Changing a nanobody against a clostridial nucleotidyltransferase domain protein

The starting design is a 113-residue nanobody, modelled against helices, strands and a loop of a nucleotidyltransferase domain protein from Clostridia.

Target: MNSIHDILLGFSQDVKRILGDKLTKIILYGSYARGEERVNSDIDIMILTTLTEAEIEKVETTVFDLAFDYEMRYFVEISVIIKNEEHFNYWLGALPFYDNVKKEGILING

Starting nanobody: QVQLQESGGGLVQAGGSLRLSCAASGNISSNDMYGWYRQAPGKEREFVAAIITPRFKDYADSVKGRFTISRDNAKNTVYLQMNSLKPEDTAVYYCASVDDHYWGQGTQVTVSS

Folding the sequences together gives this model.
């Protein structure tokens, strides 16, 4: 499993195992989504979930540890942000970062 | 629950500088996203700057290179350093806790020509 698509497919399946039905979307964004990545570019991932912010805080370490395992196994850098989907949608139009994720992002899981 | 208190606004001549502060209190995570927004008379509130992650900050094109957002975790305070101010920067500036959907009361910045 050496292609970026294979790595991200495996990662997304493991995230689904952690979050179950609370997972709504896994989105690739940033330079990898635009095809502008360089040798040391991070793989930028946003995970959207129905979990509340308090619930996200309880699972973040597990997801960040998963990302770290992938980084070590495949020699990549993965940057993960986990947010509630309703919160993400609330800020659309008012937070350019979220607007860019929506505009340029590539849905991995669905 | 997060509470936000802005300070540091005032009257300044064009070309001058101001530093706005946003003191956050309550249940605060060091990874919370914060932003600065502004609203001029007769206009809608617009994005100025945000701390997205500890290592990633975003700015409106109109303020890039002039404004700097920063955070002092020990003081739970977010700052907006505004340099090379222009009359079009005149507005009420609001601090926002992005994660908690909460806004401060605002602080007036007036830049005279």
């Amino acid at each position: 499993m050496n292609s970026i698509h294979d790595i991200l497919l495996g990662f997304s399946q493991d995230v689904k195992r952690i979050l179950g039905d609370k997972l709504t979307k896994i989105i690739l964004y940033g330079s990898y989504a635009r095809g502008e990545e360089r040798v040391n570019s991070d793989i930028d991932i946003m995970i959207l979930t129905t979990l509340t912010e308090a619930e996200i805080e309880k699972v973040e370490t597990t997801v960040f540890d998963l990302a770290f395992d992938y980084e070590m196994r495949y020699f990549v850098e993965i940057s993960v942000i986990i947010k509630n989907e309703e919160h993400f949608n609330y800020w659309l139009g008012a937070l350019p970062f979220y607007d860019n994720v929506k505009k340029e992002g590539i849905l991995i899981n669905g | 629950q997060v509470q936000l208190q802005e300070s540091g606004g005032g009257l300044v001549q064009a070309g001058g500088s101001l530093r706005l502060s946003c003191a956050a209190s309550g249940n605060i995570s060091s990874n919370d996203m914060y932003g600065w927004y502004r609203q001029a008379p007769g206009k809608e509130r617009e994005f100025v700057a945000a701390i997205i992650t500890p290592r990633f900050k975003d700015y409106a094109d109109s303020v890039k290179g002039r404004f700097t957002i920063s955070r002092d975790n020990a003081k739970n305070t977010v700052y907006l350093q505004m340099n090379s101010l222009k009359p079009e920067d005149t507005a009420v500036y609001y601090c926002a806790s992005v994660d908690d959907h909460y806004w401060g009361q605002g602080t007036q910045v007036t830049v005279s020509s």

Numbering is sequential along each chain, without an antibody scheme. The binder's CDR1 lies by the target's E57, K83 and Y98, its CDR2 by I81 and F97, and its CDR3 by E53, K83, H87, Y90 and W91. Framework residues cover target W91 and A94 to P96.

All structures and outcomes here are computed, not measured. Each candidate is compared with the parent, the best design so far. Changes always name binder residues, and the partners they contact are the target's.

Hypothetically, would S29→N, M33→I and F56→L make binding worse or better? In CDR1, S29 grazes target E57 and M33 rests against K83 and Y98; in CDR2, F56 meets F97.

Prediction: Better, and this becomes the parent. N29 sits closer against E57, I33 and L56 keep their predecessors' partners, and binder N31 and D58 gain hydrogen bonds. The more compact hydrophobic side chains may let both loops settle, though no change is isolated.

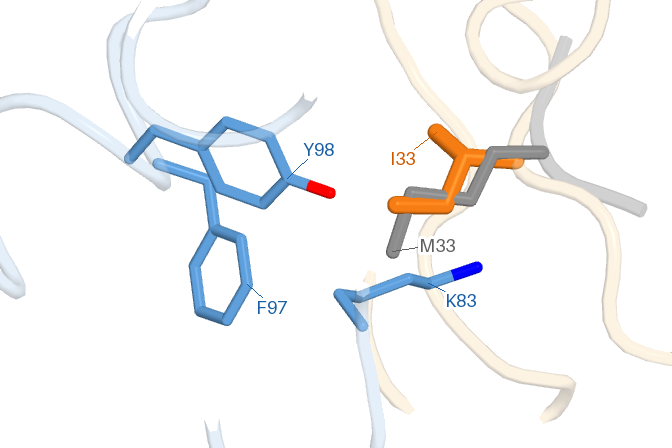
M33→I near K83, F97 and Y98, with the old side chain gray, the new orange and target residues blue. Each close-up shows one of several predicted models, with close polar atoms joined by dashes; the text follows the consensus of the predictions, so the two can differ.

Is binding gained or reduced with N29→D, I33→V and I52→Y? N29 touches target E57, I33 touches K83 and Y98, and CDR2's I52 leans on F97.

Prediction: Greatly reduced. D29 brings negative charge near E57 and E60, V33 hardly reaches its partners, and Y52 spreads across L95, F97 and Y98. Repulsion or crowding could be responsible.

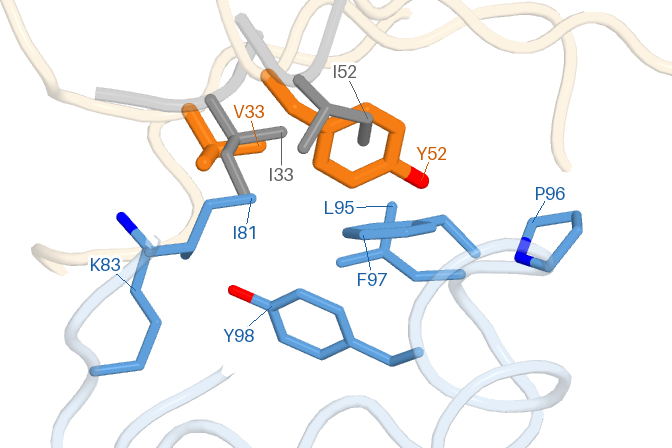
I52→Y and I33→V among target K83, L95, F97 and Y98.

Is the interaction likely to be reinforced by N31→Q, R55→K and D58→N? CDR1's N31 hydrogen-bonds to target E60 and, through its backbone, K83. In CDR2, R55 pairs with D42 and D58 bonds to F97's backbone.

Prediction: No, likely left as is, so the parent stays. Q31 trades E60 for F64, and both bonds involving backbone survive. K55 loses the salt bridge, which therefore seems dispensable.

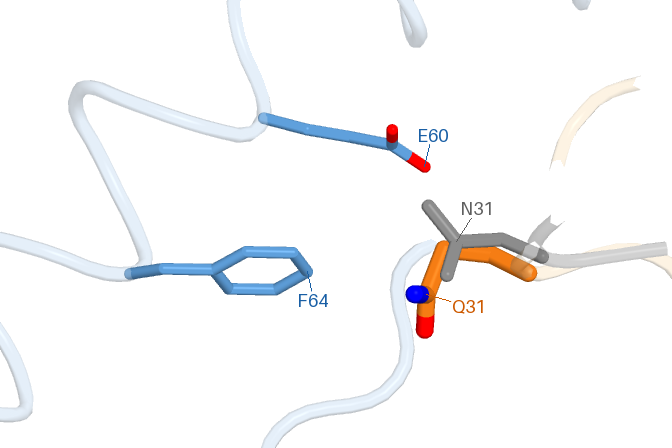
N31→Q beside target E60 and F64.

Suppose D58→N and V98→P were introduced. What would happen to binding? D58 bonds to target F97, while CDR3's V98 touches W91 and L95 and makes a backbone hydrogen bond to W91.

Prediction: It would probably weaken. Those contacts persist, but binder H101 loses its hydrogen bond to W91 and T53 leaves I81. With N58 apparently tolerated before, proline's rigidity is the likelier cause.

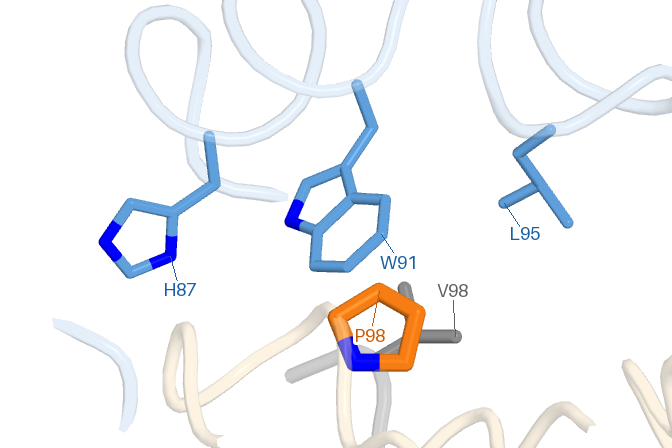
V98→P beside target H87, W91 and L95.

So if I introduce S97→M, V98→D and H101→E in CDR3, does binding go down? S97 skims target W91, V98 touches W91 and L95, and H101 lies against Y90 and hydrogen-bonds to W91.

Prediction: Yes, it drops sharply. M97 still only skims W91 and E101 scarcely reaches Y90. D98 hydrogen-bonds to W91 but puts an acid near E53, probably a poor substitute for hydrophobic contact.

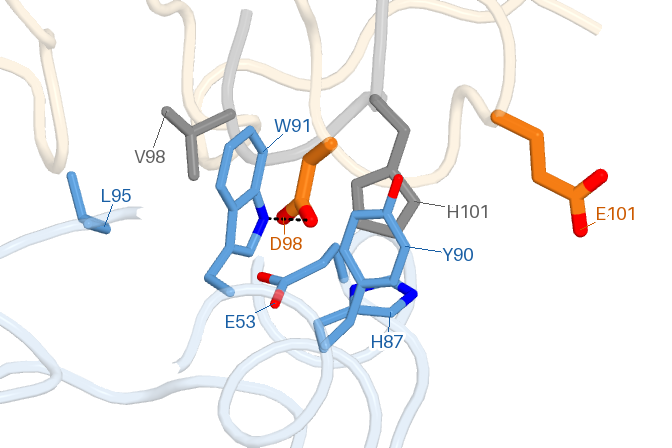
V98→D and H101→E near target E53, Y90 and W91.

Would L56→F and D99→H make this binder worse or better? L56 meets target F97, and CDR3's D99 forms a salt bridge with K83 despite the nearby acid E53.

Prediction: Much worse. F56 still meets F97, but H99 touches only E53. Losing the charge pair with K83 is the leading suspect.

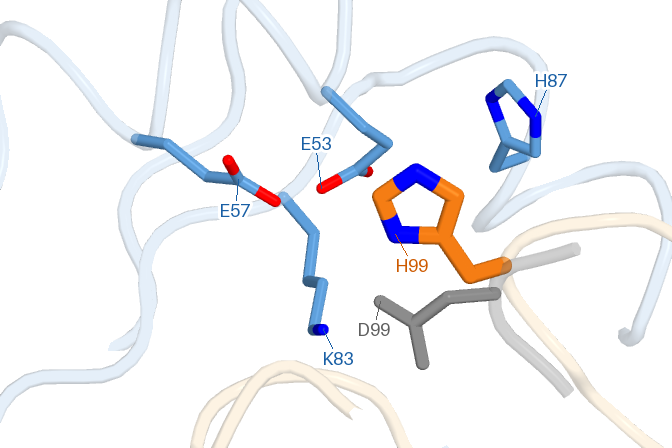
D99→H near target E53 and K83.

Is binding gained or reduced with S97→Q and H101→D? S97 lightly brushes target W91; H101 contacts Y90 and hydrogen-bonds to W91.

Prediction: Gained, and both changes carry forward. Q97 has no lasting partner, while D101 touches both rings and hydrogen-bonds to Y90. Aspartate may have the right reach, which the longer glutamate lacked, though Q97 could contribute indirectly.

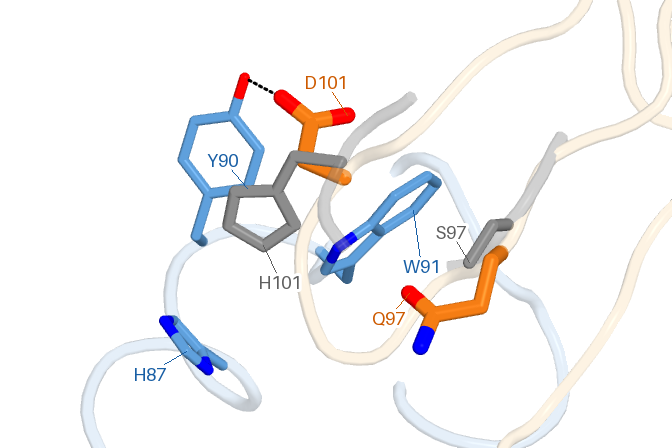
H101→D and S97→Q near target Y90 and W91.

Is the interaction likely to be reinforced by Y34→M, K57→T and D100→Y? Y34 in CDR1 and K57 in CDR2 have no consistent partners; CDR3's D100 lies against target E53.

Prediction: Yes, likely reinforced, making this the parent. M34 and T57 stay out of contact, Y100 keeps E53, and binder I33 picks up L95. Removing an acid beside a glutamate plausibly helps, but the contacts don't settle the cause.

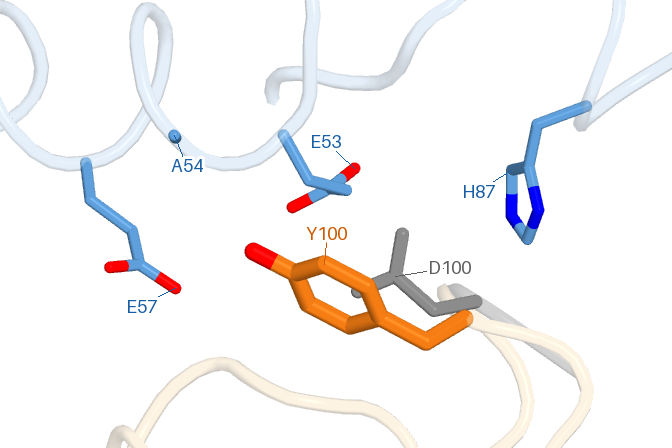
D100→Y beside target E53, A54 and E57.

What would happen to binding with N31→T, I52→T and Y100→K? In this parent, N31 touches target F64 and bonds to K83, I52 leans on F97, and Y100 meets E53.

Prediction: It would probably weaken greatly. T31 adds a hydrogen bond to E60 and K100 pairs with E53 and E57, but T52 leaves F97, and framework contacts with A94 and L95 thin out. The new polar bonds apparently cannot replace hydrophobic packing.

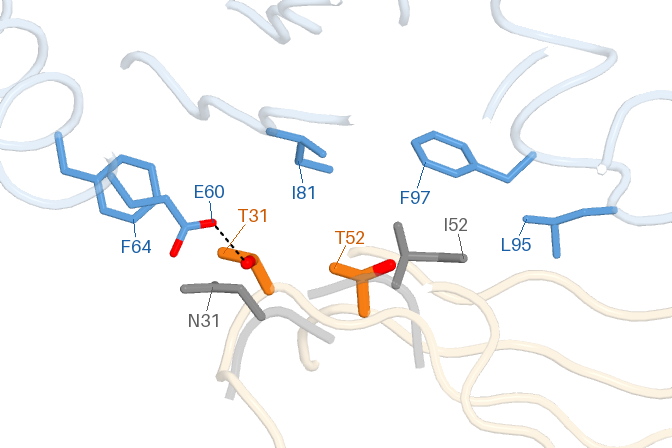
N31→T and I52→T near target E60, F64, I81 and F97.

If I introduce N29→K, D99→I and D101→L, does binding go down? N29 is just within reach of target E57 and E60, D99 pairs with K83, and D101 bonds to Y90.

Prediction: Yes, steeply. K29 pairs with E57, I99 touches E53 and H87, and L101 covers Y90 and W91. The K83 salt bridge and Y90 hydrogen bond are gone, and the former again looks costly.

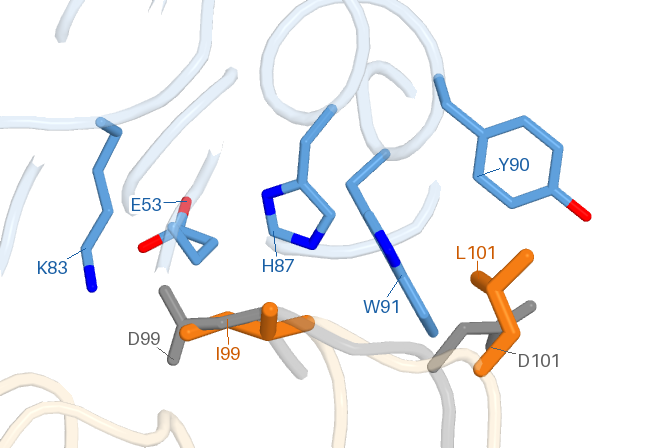
D99→I and D101→L near target K83, H87, Y90 and W91.

Hypothetically, would I52→L, D99→R and D101→Y make binding worse or better? The current residues engage target F97, K83 and Y90, respectively.

Prediction: Far worse. L52 keeps F97 and Y101 lies against H87, Y90 and W91. R99 pairs with E53, E57 and E60 but puts positive charge beside K83, which binder N31 and I33 both release. Holding K83 seems to matter more than matching the glutamates.

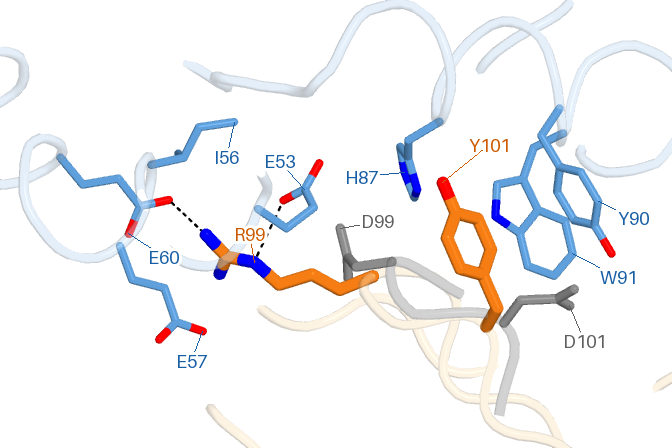
D99→R and D101→Y near target E53, E57, E60 and Y90.

Is binding gained or reduced with I33→V and V98→I? I33 fits against target K83, L95 and Y98; V98 touches and bonds to W91.

Prediction: Neither; it's about unchanged, and neither change is kept. V33 loosens its contacts, while I98 holds W91 and adds L95. The effects may cancel, or both may be small.

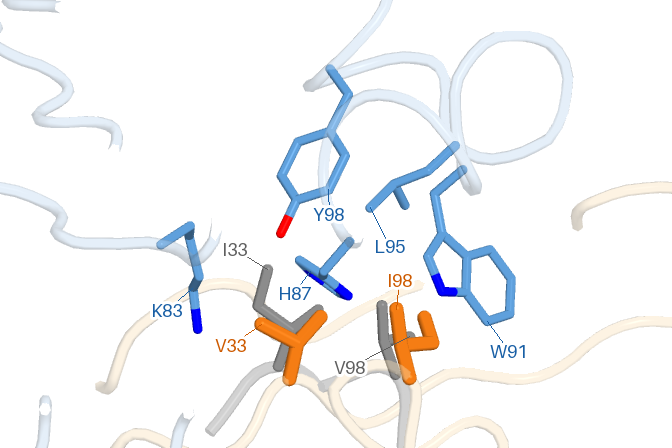
V98→I and I33→V near target K83, W91, L95 and Y98.

Is the interaction likely to be reinforced by L56→P and V98→L? L56 rests on target F97 and V98 on W91.

Prediction: No, likely undermined. L98 adds L95 and a backbone bond to H87, but P56 leaves F97 and binder T53 slips off I81. Proline may distort CDR2, although L98 cannot be cleared.

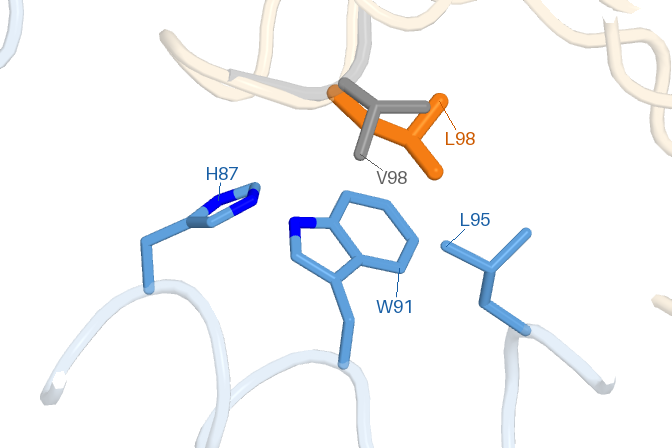
V98→L beside target H87, W91 and L95.

Suppose N31→R, T53→P and Y100→F were introduced. What would happen to binding? N31 engages target F64 and K83, CDR2's T53 touches I81, and Y100 meets E53.

Prediction: It would probably weaken. F100 keeps E53, but P53 hardly reaches I81. R31 pairs with E53, E57 and E60 while swapping its K83 bond for a like-charge approach, possibly a poor trade.

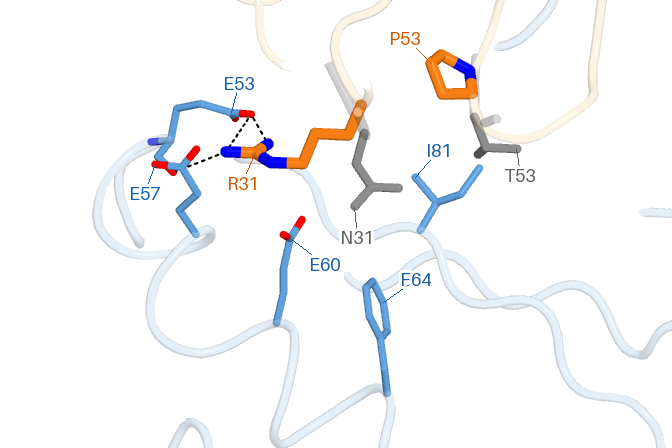
N31→R and T53→P near target E53, E57, E60 and I81.

So if I introduce I33→E, L56→Y and D99→K, does binding go down? I33 touches target K83, L95 and Y98, L56 meets F97, and D99 pairs with K83.

Prediction: Yes, it drops a long way. Y56 keeps F97, and K99 pairs with E53 and E57. E33 takes over the K83 salt bridge and bonds to Y98 but loses L95. An acid here apparently cannot stand in for D99, perhaps because this spot is partly hydrophobic.

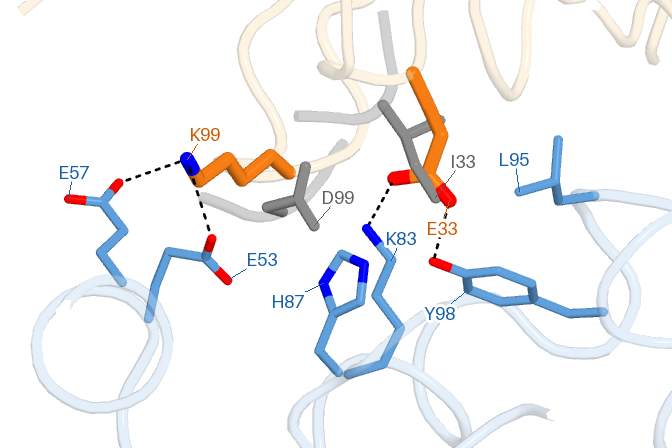
I33→E and D99→K near target E53, E57, K83 and Y98.

Would I33→L and D101→G make this binder worse or better? I33 contacts target K83, L95 and Y98, and D101 hydrogen-bonds to Y90.

Prediction: Neither, so the parent stands. L33 retains L95 and Y98, while G101 has no stable contact and binder N31 loses its K83 bond. That bond and the one to Y90 both appear optional.

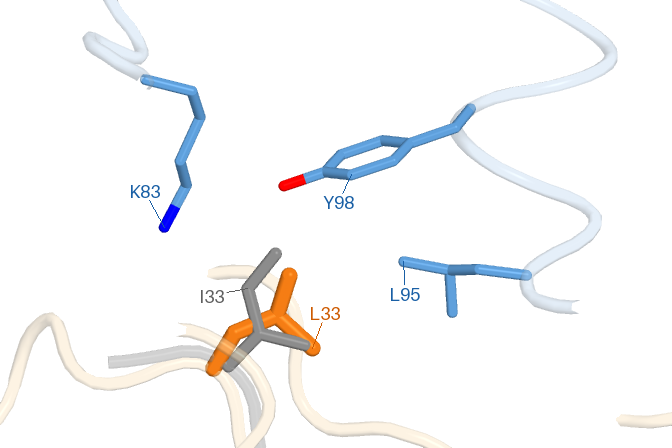
I33→L beside target K83, L95 and Y98.

Is binding gained or reduced with N29→Y and D99→E? N29 grazes target E57 and E60; D99 touches E53 and pairs with K83.

Prediction: Neither; it's essentially unchanged, and the parent stays. Y29 rests against E57, while E99 preserves the salt bridge and adds a backbone bond to H87. Charge seems more important than length at position 99.

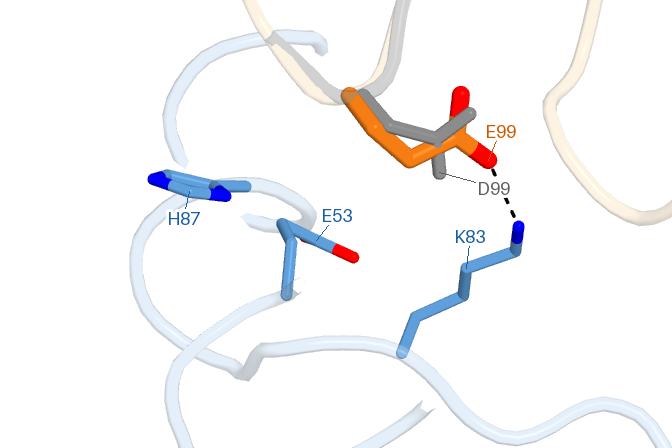
D99→E near target E53, K83 and H87.

Is the interaction likely to be reinforced by N29→R, I33→R and R55→K? N29 brushes target E57 and E60, I33 sits against K83, L95 and Y98, and R55 skims S79.

Prediction: No, likely badly undermined. The nanobody cannot be placed reliably, so its contacts are unknown. A long, positive side chain at 33, beside K83 and hydrophobic residues, is a plausible but unproven cause.

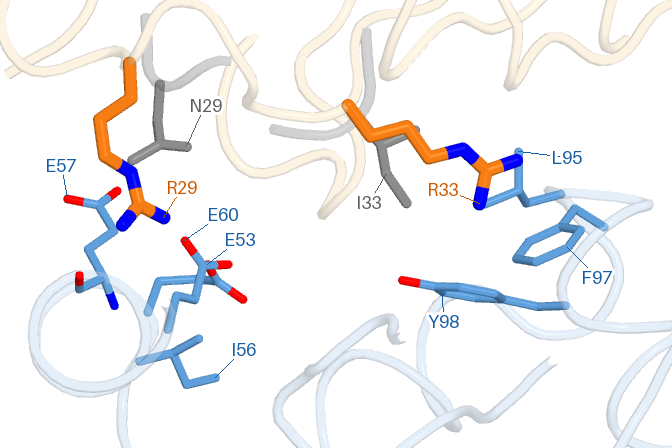
I33→R and N29→R laid onto the parent's pose, near target E57, E60, L95 and Y98.

The best design overall carries S29→N, M33→I, Y34→M, F56→L, K57→T, S97→Q, D100→Y and H101→D. It is predicted to bind far better than the start, with a confidently modelled interface.

Final nanobody: QVQLQESGGGLVQAGGSLRLSCAASGNINSNDIMGWYRQAPGKEREFVAAIITPRLTDYADSVKGRFTISRDNAKNTVYLQMNSLKPEDTAVYYCAQVDYDYWGQGTQVTVSS

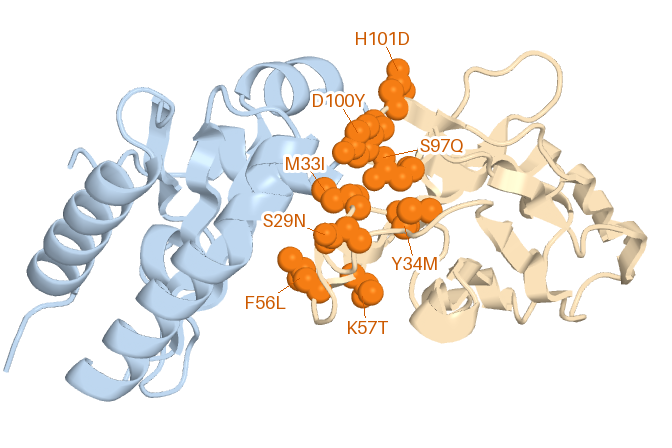
The final complex, with the target pale blue, the binder pale orange and side chains that differ from the start as orange spheres.

What does this target want? Since changes came in groups, each preference is an inference. The predictions most consistently favor an acid, D or E, at binder position 99, facing target K83; every candidate without one fares far worse.

They also favor aliphatic side chains along the target's hydrophobic stretch: I, L or V at binder 33 by L95 and Y98, I52 and L56 against F97, and V or I at 98 against W91. Framework Y37, F47 and W103 complete that surface, and T53 covers target I81. At the edges, the predictions favor neutral Y100 by target E53 and a small residue at 101.

They disfavor charge at binder 33 or 98 and proline at 53, 56 or 98, and no candidate replacing I52 holds up. The target's E53, E57 and E60 invite lysine and arginine, yet every candidate that adds salt bridges to them is predicted to bind worse than its parent.